Student: How does a nanobody grip a surface crowded with negatively charged glutamates and edged with nonpolar side chains?

Tutor: That is the problem this site on acyl carrier protein poses. All structures and binding effects here are computed, not measured.

Student: The target is: MNMADDVRELLKKHFWEMADDSSLSTGKQSTLPEDACEFFEEYAEKFHVDMASFNFRRYFPNEGIRFLPNAILPKYLQTDHHEPEPLTVNMLIESAKAGRWLYG

The starting nanobody, numbered sequentially like the target, is: QVQLVESGGGLVQAGGSLRLSCTASGRTISDMSVAWFRQAPGKERDRVSAIYRYIPGTWYHDSVKGRFTISRDNAKNTVYLQMNSLKPEDTAVYYCAAGSRFFSPRGNEGAYWGQGTQVTVSS

Here is the predicted structure of the unmutated complex.
Amino acid sequence: MNMADDVRELLKKHFWEMADDSSLSTGKQSTLPEDACEFFEEYAEKFHVDMASFNFRRYFPNEGIRFLPNAILPKYLQTDHHEPEPLTVNMLIESAKAGRWLYG
Amino acid sequence: QVQLVESGGGLVQAGGSLRLSCTASGRTISDMSVAWFRQAPGKERDRVSAIYRYIPGTWYHDSVKGRFTISRDNAKNTVYLQMNSLKPEDTAVYYCAAGSRFFSPRGNEGAYWGQGTQVTVSS
């Protein structure tokens, strides 16, 4: 079994089967931030990925609490003030092969 | 064998502060992810804050952001939870958990748990 298949298997254990261009942070297959943290901890341990450069908030932004409290806006006007970057299965596979997170 | 011992709980007035400690023995605390959980009577155990082994940074539940701070002192093999601006709704038994598998509030697979320390915040 190759490293890419091992990464896909770990994703399926935590979430569901995900295509290589699917994102954990955006789109239809996005995951909850706390569940993603659980996955990343096991991923880093299992594949020996140095996560020192990993910036979690690039992919899972805070809900805008610091600038505009959502409580002062009607719910349907509360757009996500964060610009989440996609975190794809391919990015996980390539970082596992490299032994370090490649994308900041 | 890993043991976690919580301390620092007690009775405090609303607006007050407490610092909880979670001291590990049998294993180096920096080799584990550590989370604080709390459980009020009749409620499920909720994750309050976490400090991770592998990913940088810390995590806080929205109800405690800006008031609570998690930190680690590797020389003392201890993780702290500094709790400021305490509210009556923070009243609970606080538990520390360490390991790679403590992510669910109800889950404890592969994690070491302390016995808990009571925090009571009076009005």

Where do they meet?

Tutor: Mainly at the binder's CDR2 loop. Its backbone at 53–55 hydrogen-bonds to the target's helical E41, as does S33 in CDR1. Each change we discuss is to the binder, judged against the best design so far, the reference.

Student: Does Y52A/I55H make a worse binder?

Tutor: Yes, it is predicted to bind worse, with no reliable pose. In CDR2, Y52 rests on target C37 and E41, and I55 on C37, M51 and F54. Shrinking one and making the other polar may spoil that packing, but their effects can't be separated.

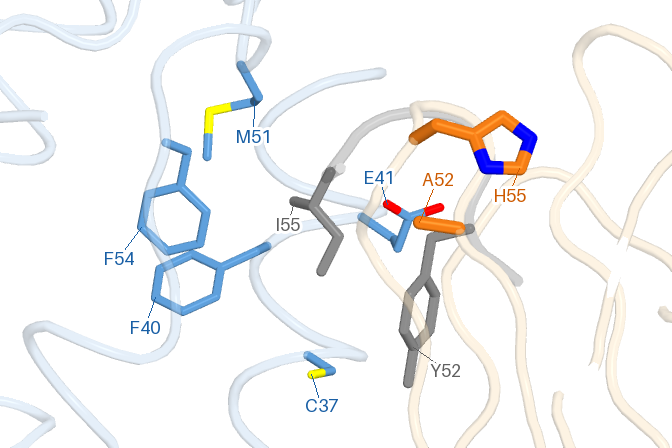
Y52A/I55H overlaid on the reference pose near target C37, E41, M51 and F54, with old side chains gray, new ones orange and target residues blue. Here and below, any dashes link polar atoms that lie close in one sampled model; the text goes by what most predictions agree on, which may be fewer bonds.

Student: Which way does R53K/W59R shift affinity?

Tutor: Upward, by prediction, so it becomes the reference. K53 keeps the backbone bond to E41. W59 had no stable contact, whereas R59 forms a salt bridge with target E34 and lies against C37 and F56. That plausibly outweighs binder P56 leaving target F54, though the changes come together.

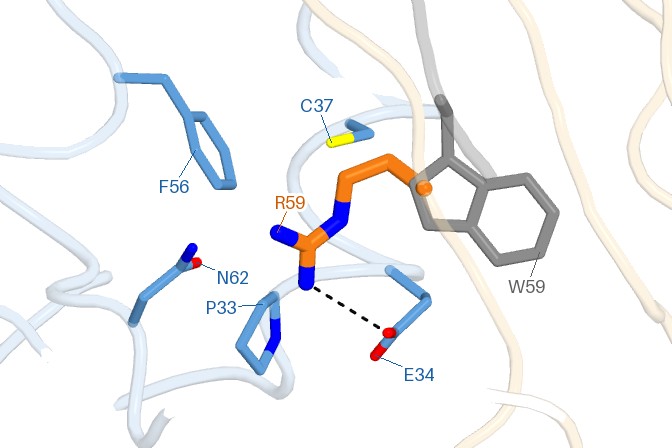
W59R near target E34, C37 and F56.

Student: Up, down or flat for T58A/F103Y?

Tutor: Sharply down in the prediction, with no dependable pose. T58 in CDR2 only grazes target Y76, and F103 in CDR3 grazes E38. Such light contacts don't explain the drop.

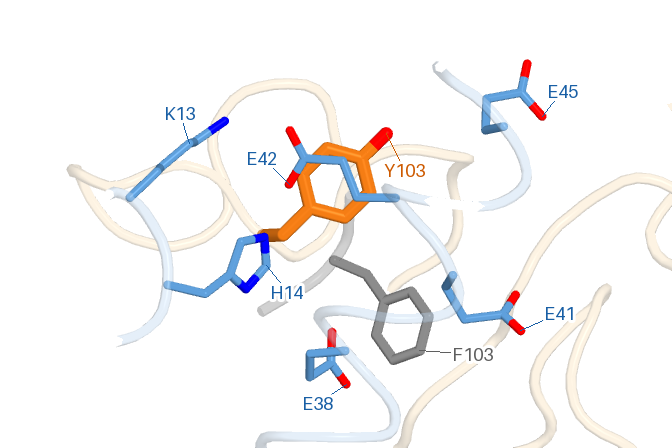
F103Y overlaid on the reference pose near target H14, E38 and E42.

Student: Does P105R cost us anything?

Tutor: Yes, predicted binding weakens. Neither side chain at this CDR3 position holds a target contact, and binder T69 gains a hydrogen bond to target Y76, so the contacts leave the loss unexplained.

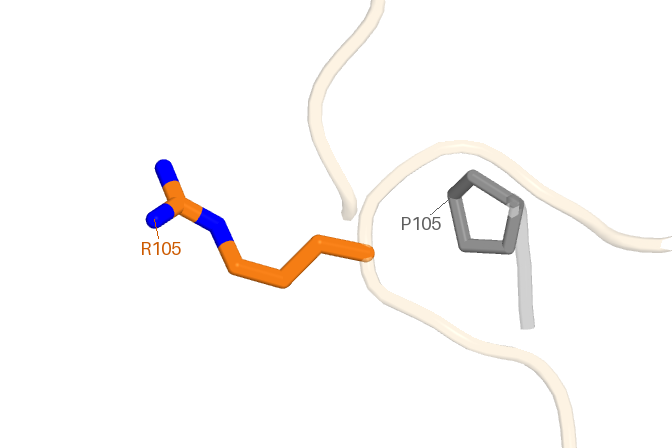
P105R, with the old binder overlaid on the new pose and no target residue close enough to draw.

Student: What's the verdict on R101W/S104G?

Tutor: Strongly unfavourable for predicted binding, and the pose is uncertain. In CDR3, R101 had a salt bridge with target E45, while S104 brushed E38. Tryptophan cannot pair charges and glycine may loosen the loop; either could matter.

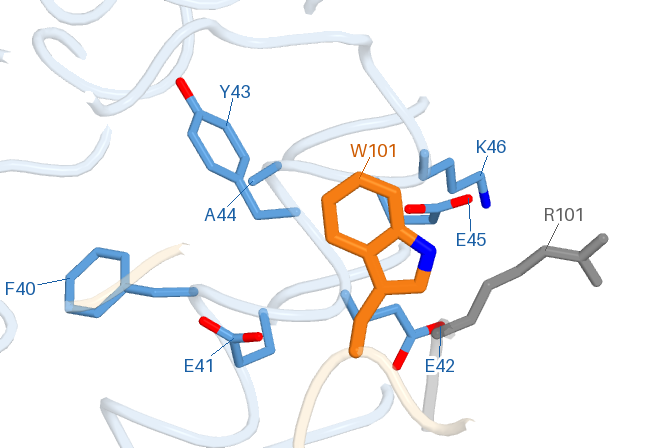
R101W overlaid on the reference pose near target E41, E42 and E45.

Student: Is binding worse after S33H/Y54A?

Tutor: Yes, far worse by prediction, without a trustworthy pose. S33 hydrogen-bonded to target E41, while Y54 covered E41, A44 and E45 and hydrogen-bonded to E45. Histidine may crowd the site, or alanine may leave it uncovered.

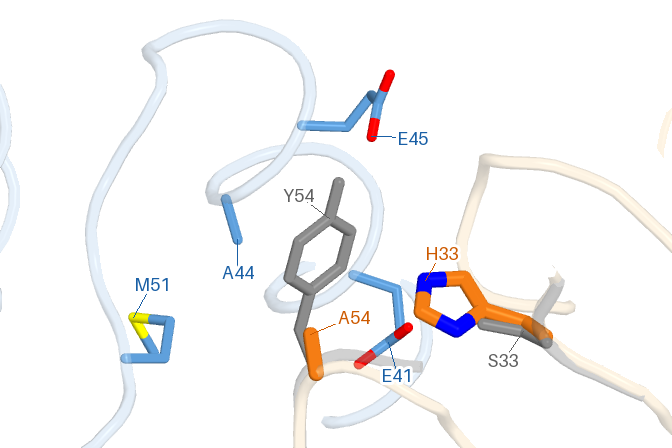
S33H/Y54A overlaid on the reference pose near target E41, A44 and E45.

Student: Where does G57V move affinity?

Tutor: It likely rises, giving a new reference. Glycine had no lasting contact, but valine gives CDR2 a nonpolar group against the ring of target F56, a plausible source of the gain. Binder R47 also gains a salt bridge to target E34, and binder T69 a hydrogen bond to Y76.

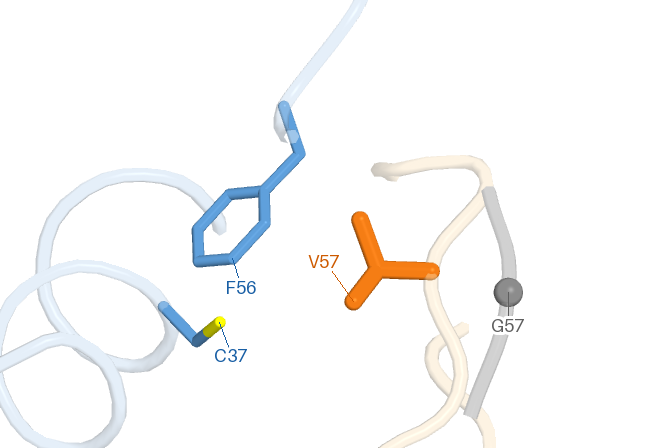
G57V near target C37 and F56.

Student: And P105R on this reference: up, down or flat?

Tutor: Flat, in the prediction, so we keep proline. Arginine now skims target E38, which proline did not, but forms no salt bridge.

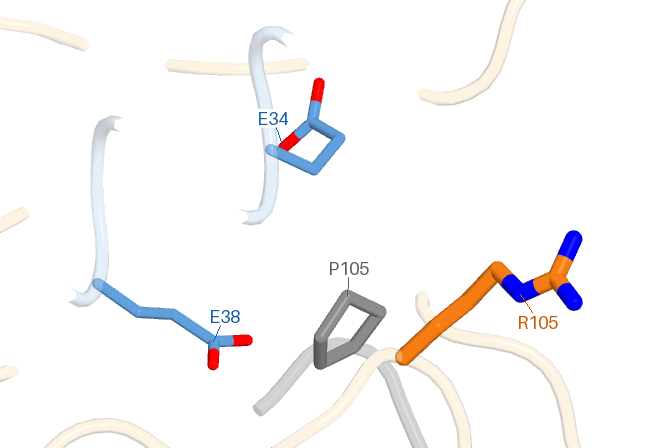
P105R near target E34 and E38.

Student: Is there a cost to S33D/P105R?

Tutor: Yes, a large predicted loss, with no convincing pose. P105R alone was neutral here, which points to S33D. Replacing a hydrogen-bond donor with a negative charge beside target E41 probably causes repulsion.

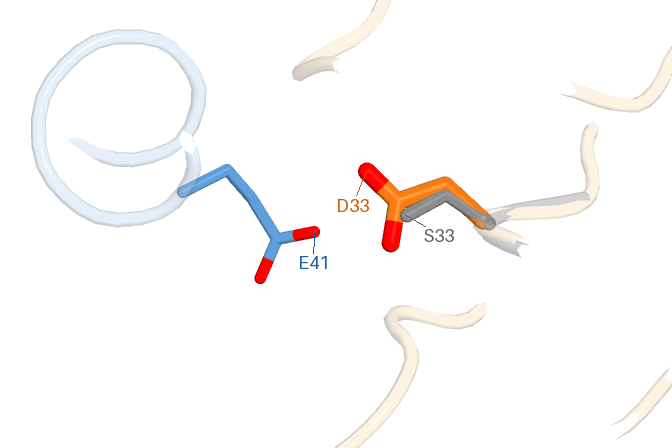
S33D overlaid on the reference pose near target E41.

Student: What's the verdict on R101K?

Tutor: Neutral: predicted binding is about unchanged, and R101 stays. Here arginine pairs with target E42 but also sits near the positive K13. Lysine holds neither contact, so the lost attraction and repulsion may cancel.

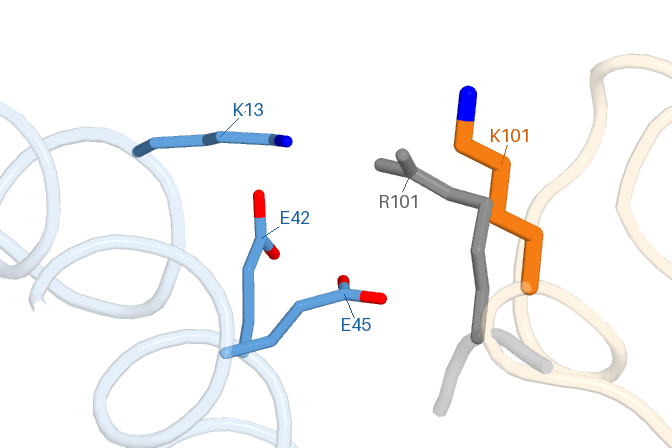
R101K near target K13, E42 and E45.

Student: Does F102R bind worse?

Tutor: No, about the same by prediction, and we keep F102. This CDR3 ring rests on target E38, whereas arginine only brushes E38 and E42. Binder R101 also leaves target K13. Positive charge near glutamates apparently guarantees nothing.

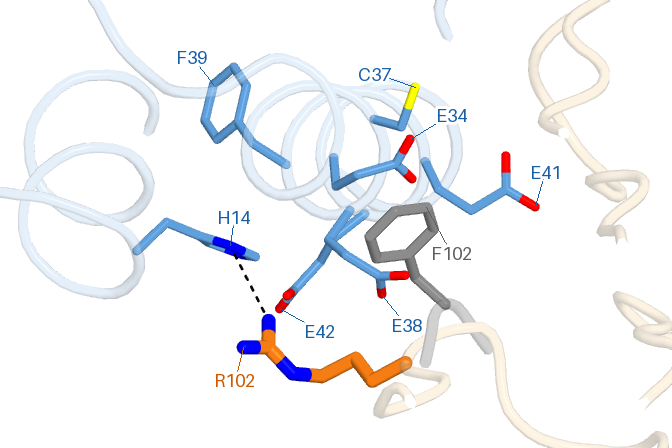
F102R near target H14, E38 and E42.

Student: Which direction for P56N/P105R?

Tutor: Predicted affinity rises, and this mutant becomes the reference. N56 gives up proline's contact with target F54, while R105 forms a salt bridge with target D35. Binder R101 pairs with E45, though R47 loses its bridge to E34. Since P105R alone was neutral, N56 seems to matter, perhaps by letting CDR2 settle differently, alone or together with R105.

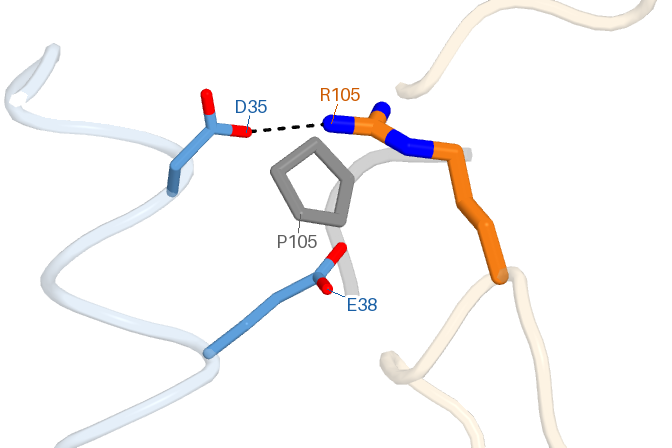
P105R near target D35 and E38, with the old binder overlaid on the new pose.

Student: Up, down or flat for S33E?

Tutor: Down, in the prediction. Serine's hydrogen bond to target E41 gives way to a negative charge near both E38 and E41, and binder S100 loses its hydrogen bond to E45. As with aspartate, repulsion is the likely reason.

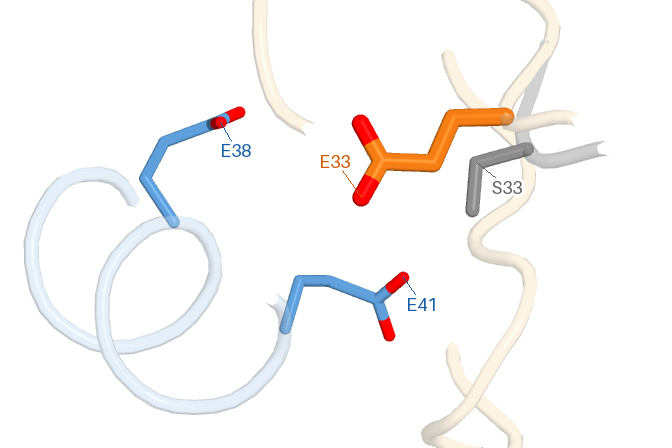
S33E near target E38 and E41.

Student: Does Y54L cost anything?

Tutor: No, predicted binding improves, so we carry it forward. Leucine keeps the backbone bond to target E41 and covers E41, A44 and E45 just as tyrosine did. It may fit more snugly, but the unchanged contacts don't show why.

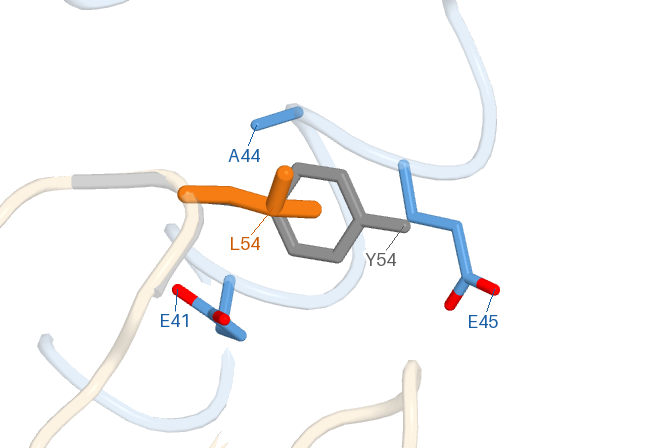
Y54L near target E41, A44 and E45.

Student: What's the verdict on S100E/R101T?

Tutor: Neutral for predicted binding, so the reference stands. S100's hydrogen bond to target E45 becomes a glancing contact, and T101 still lies against E45 but lacks arginine's bridge to E42. Those CDR3 bonds appear dispensable.

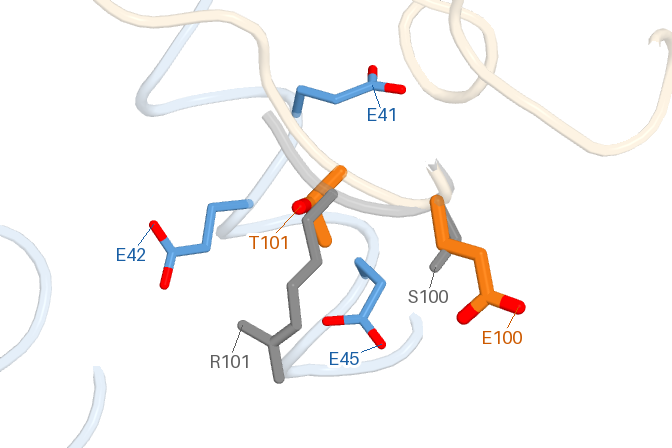
S100E/R101T near target E41, E42 and E45.

Student: Is R59N a worse binder?

Tutor: Yes, it is predicted to be much worse, and R59 stays. Arginine paired with target E34 and stretched along C37 and F56. Short, neutral asparagine only skims P33, E34 and C37, and new contacts from binder Y52, V57 and T69 don't compensate. Both charge and reach probably matter.

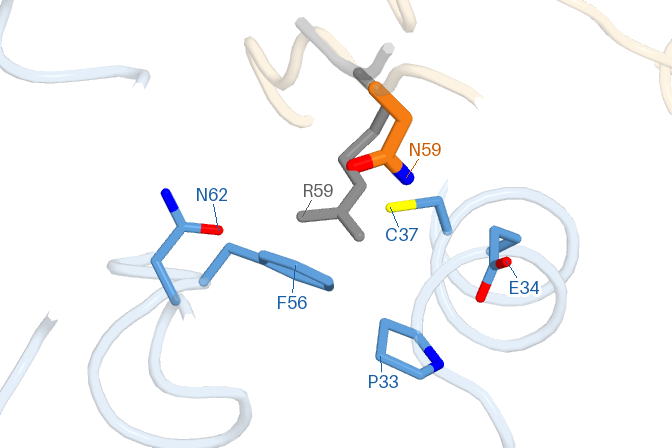
R59N near target P33, E34, C37 and F56.

Student: Which design is best overall?

Tutor: The one carrying R53K/Y54L/P56N/G57V/W59R/P105R. It is predicted to bind far better than the start, with a confidently modelled interface: QVQLVESGGGLVQAGGSLRLSCTASGRTISDMSVAWFRQAPGKERDRVSAIYKLINVTRYHDSVKGRFTISRDNAKNTVYLQMNSLKPEDTAVYYCAAGSRFFSRRGNEGAYWGQGTQVTVSS

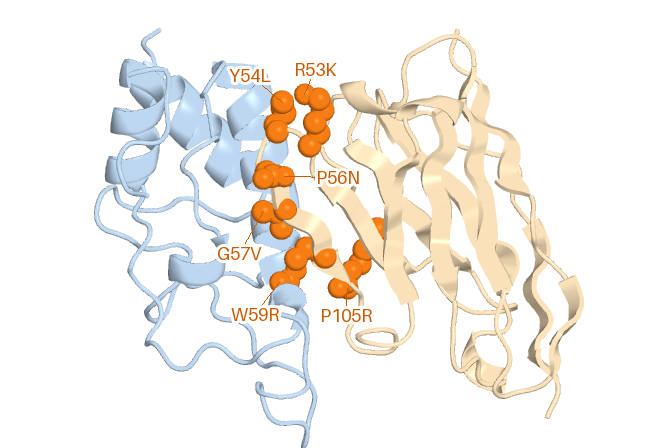
The final complex, with the target pale blue, the binder pale orange and the changed side chains as orange spheres.

Student: So what does this target want?

Tutor: The predictions favor an interface centred on target E41, held by the binder's backbone at 53–55 and a small hydrogen-bond donor, serine, at 33. Around that, they favor nonpolar packing by the binder: Y52 on target C37, leucine at 54 over A44 and E45, I55 against F40, M51 and F54, and valine at 57 on F56. Y52 and I55 were only changed together, so their separate worth is uncertain.

At binder position 59 they favor arginine, long and positive, reaching target E34 while lying along C37 and F56. Charge in CDR3 matters less consistently: R101 can be replaced in some mutants, and R105 features in a gain only alongside N56, its bridge to D35 not among the final contacts. Avoid acids at 33, a short neutral side chain at 59, and assuming that any added arginine will find a partner.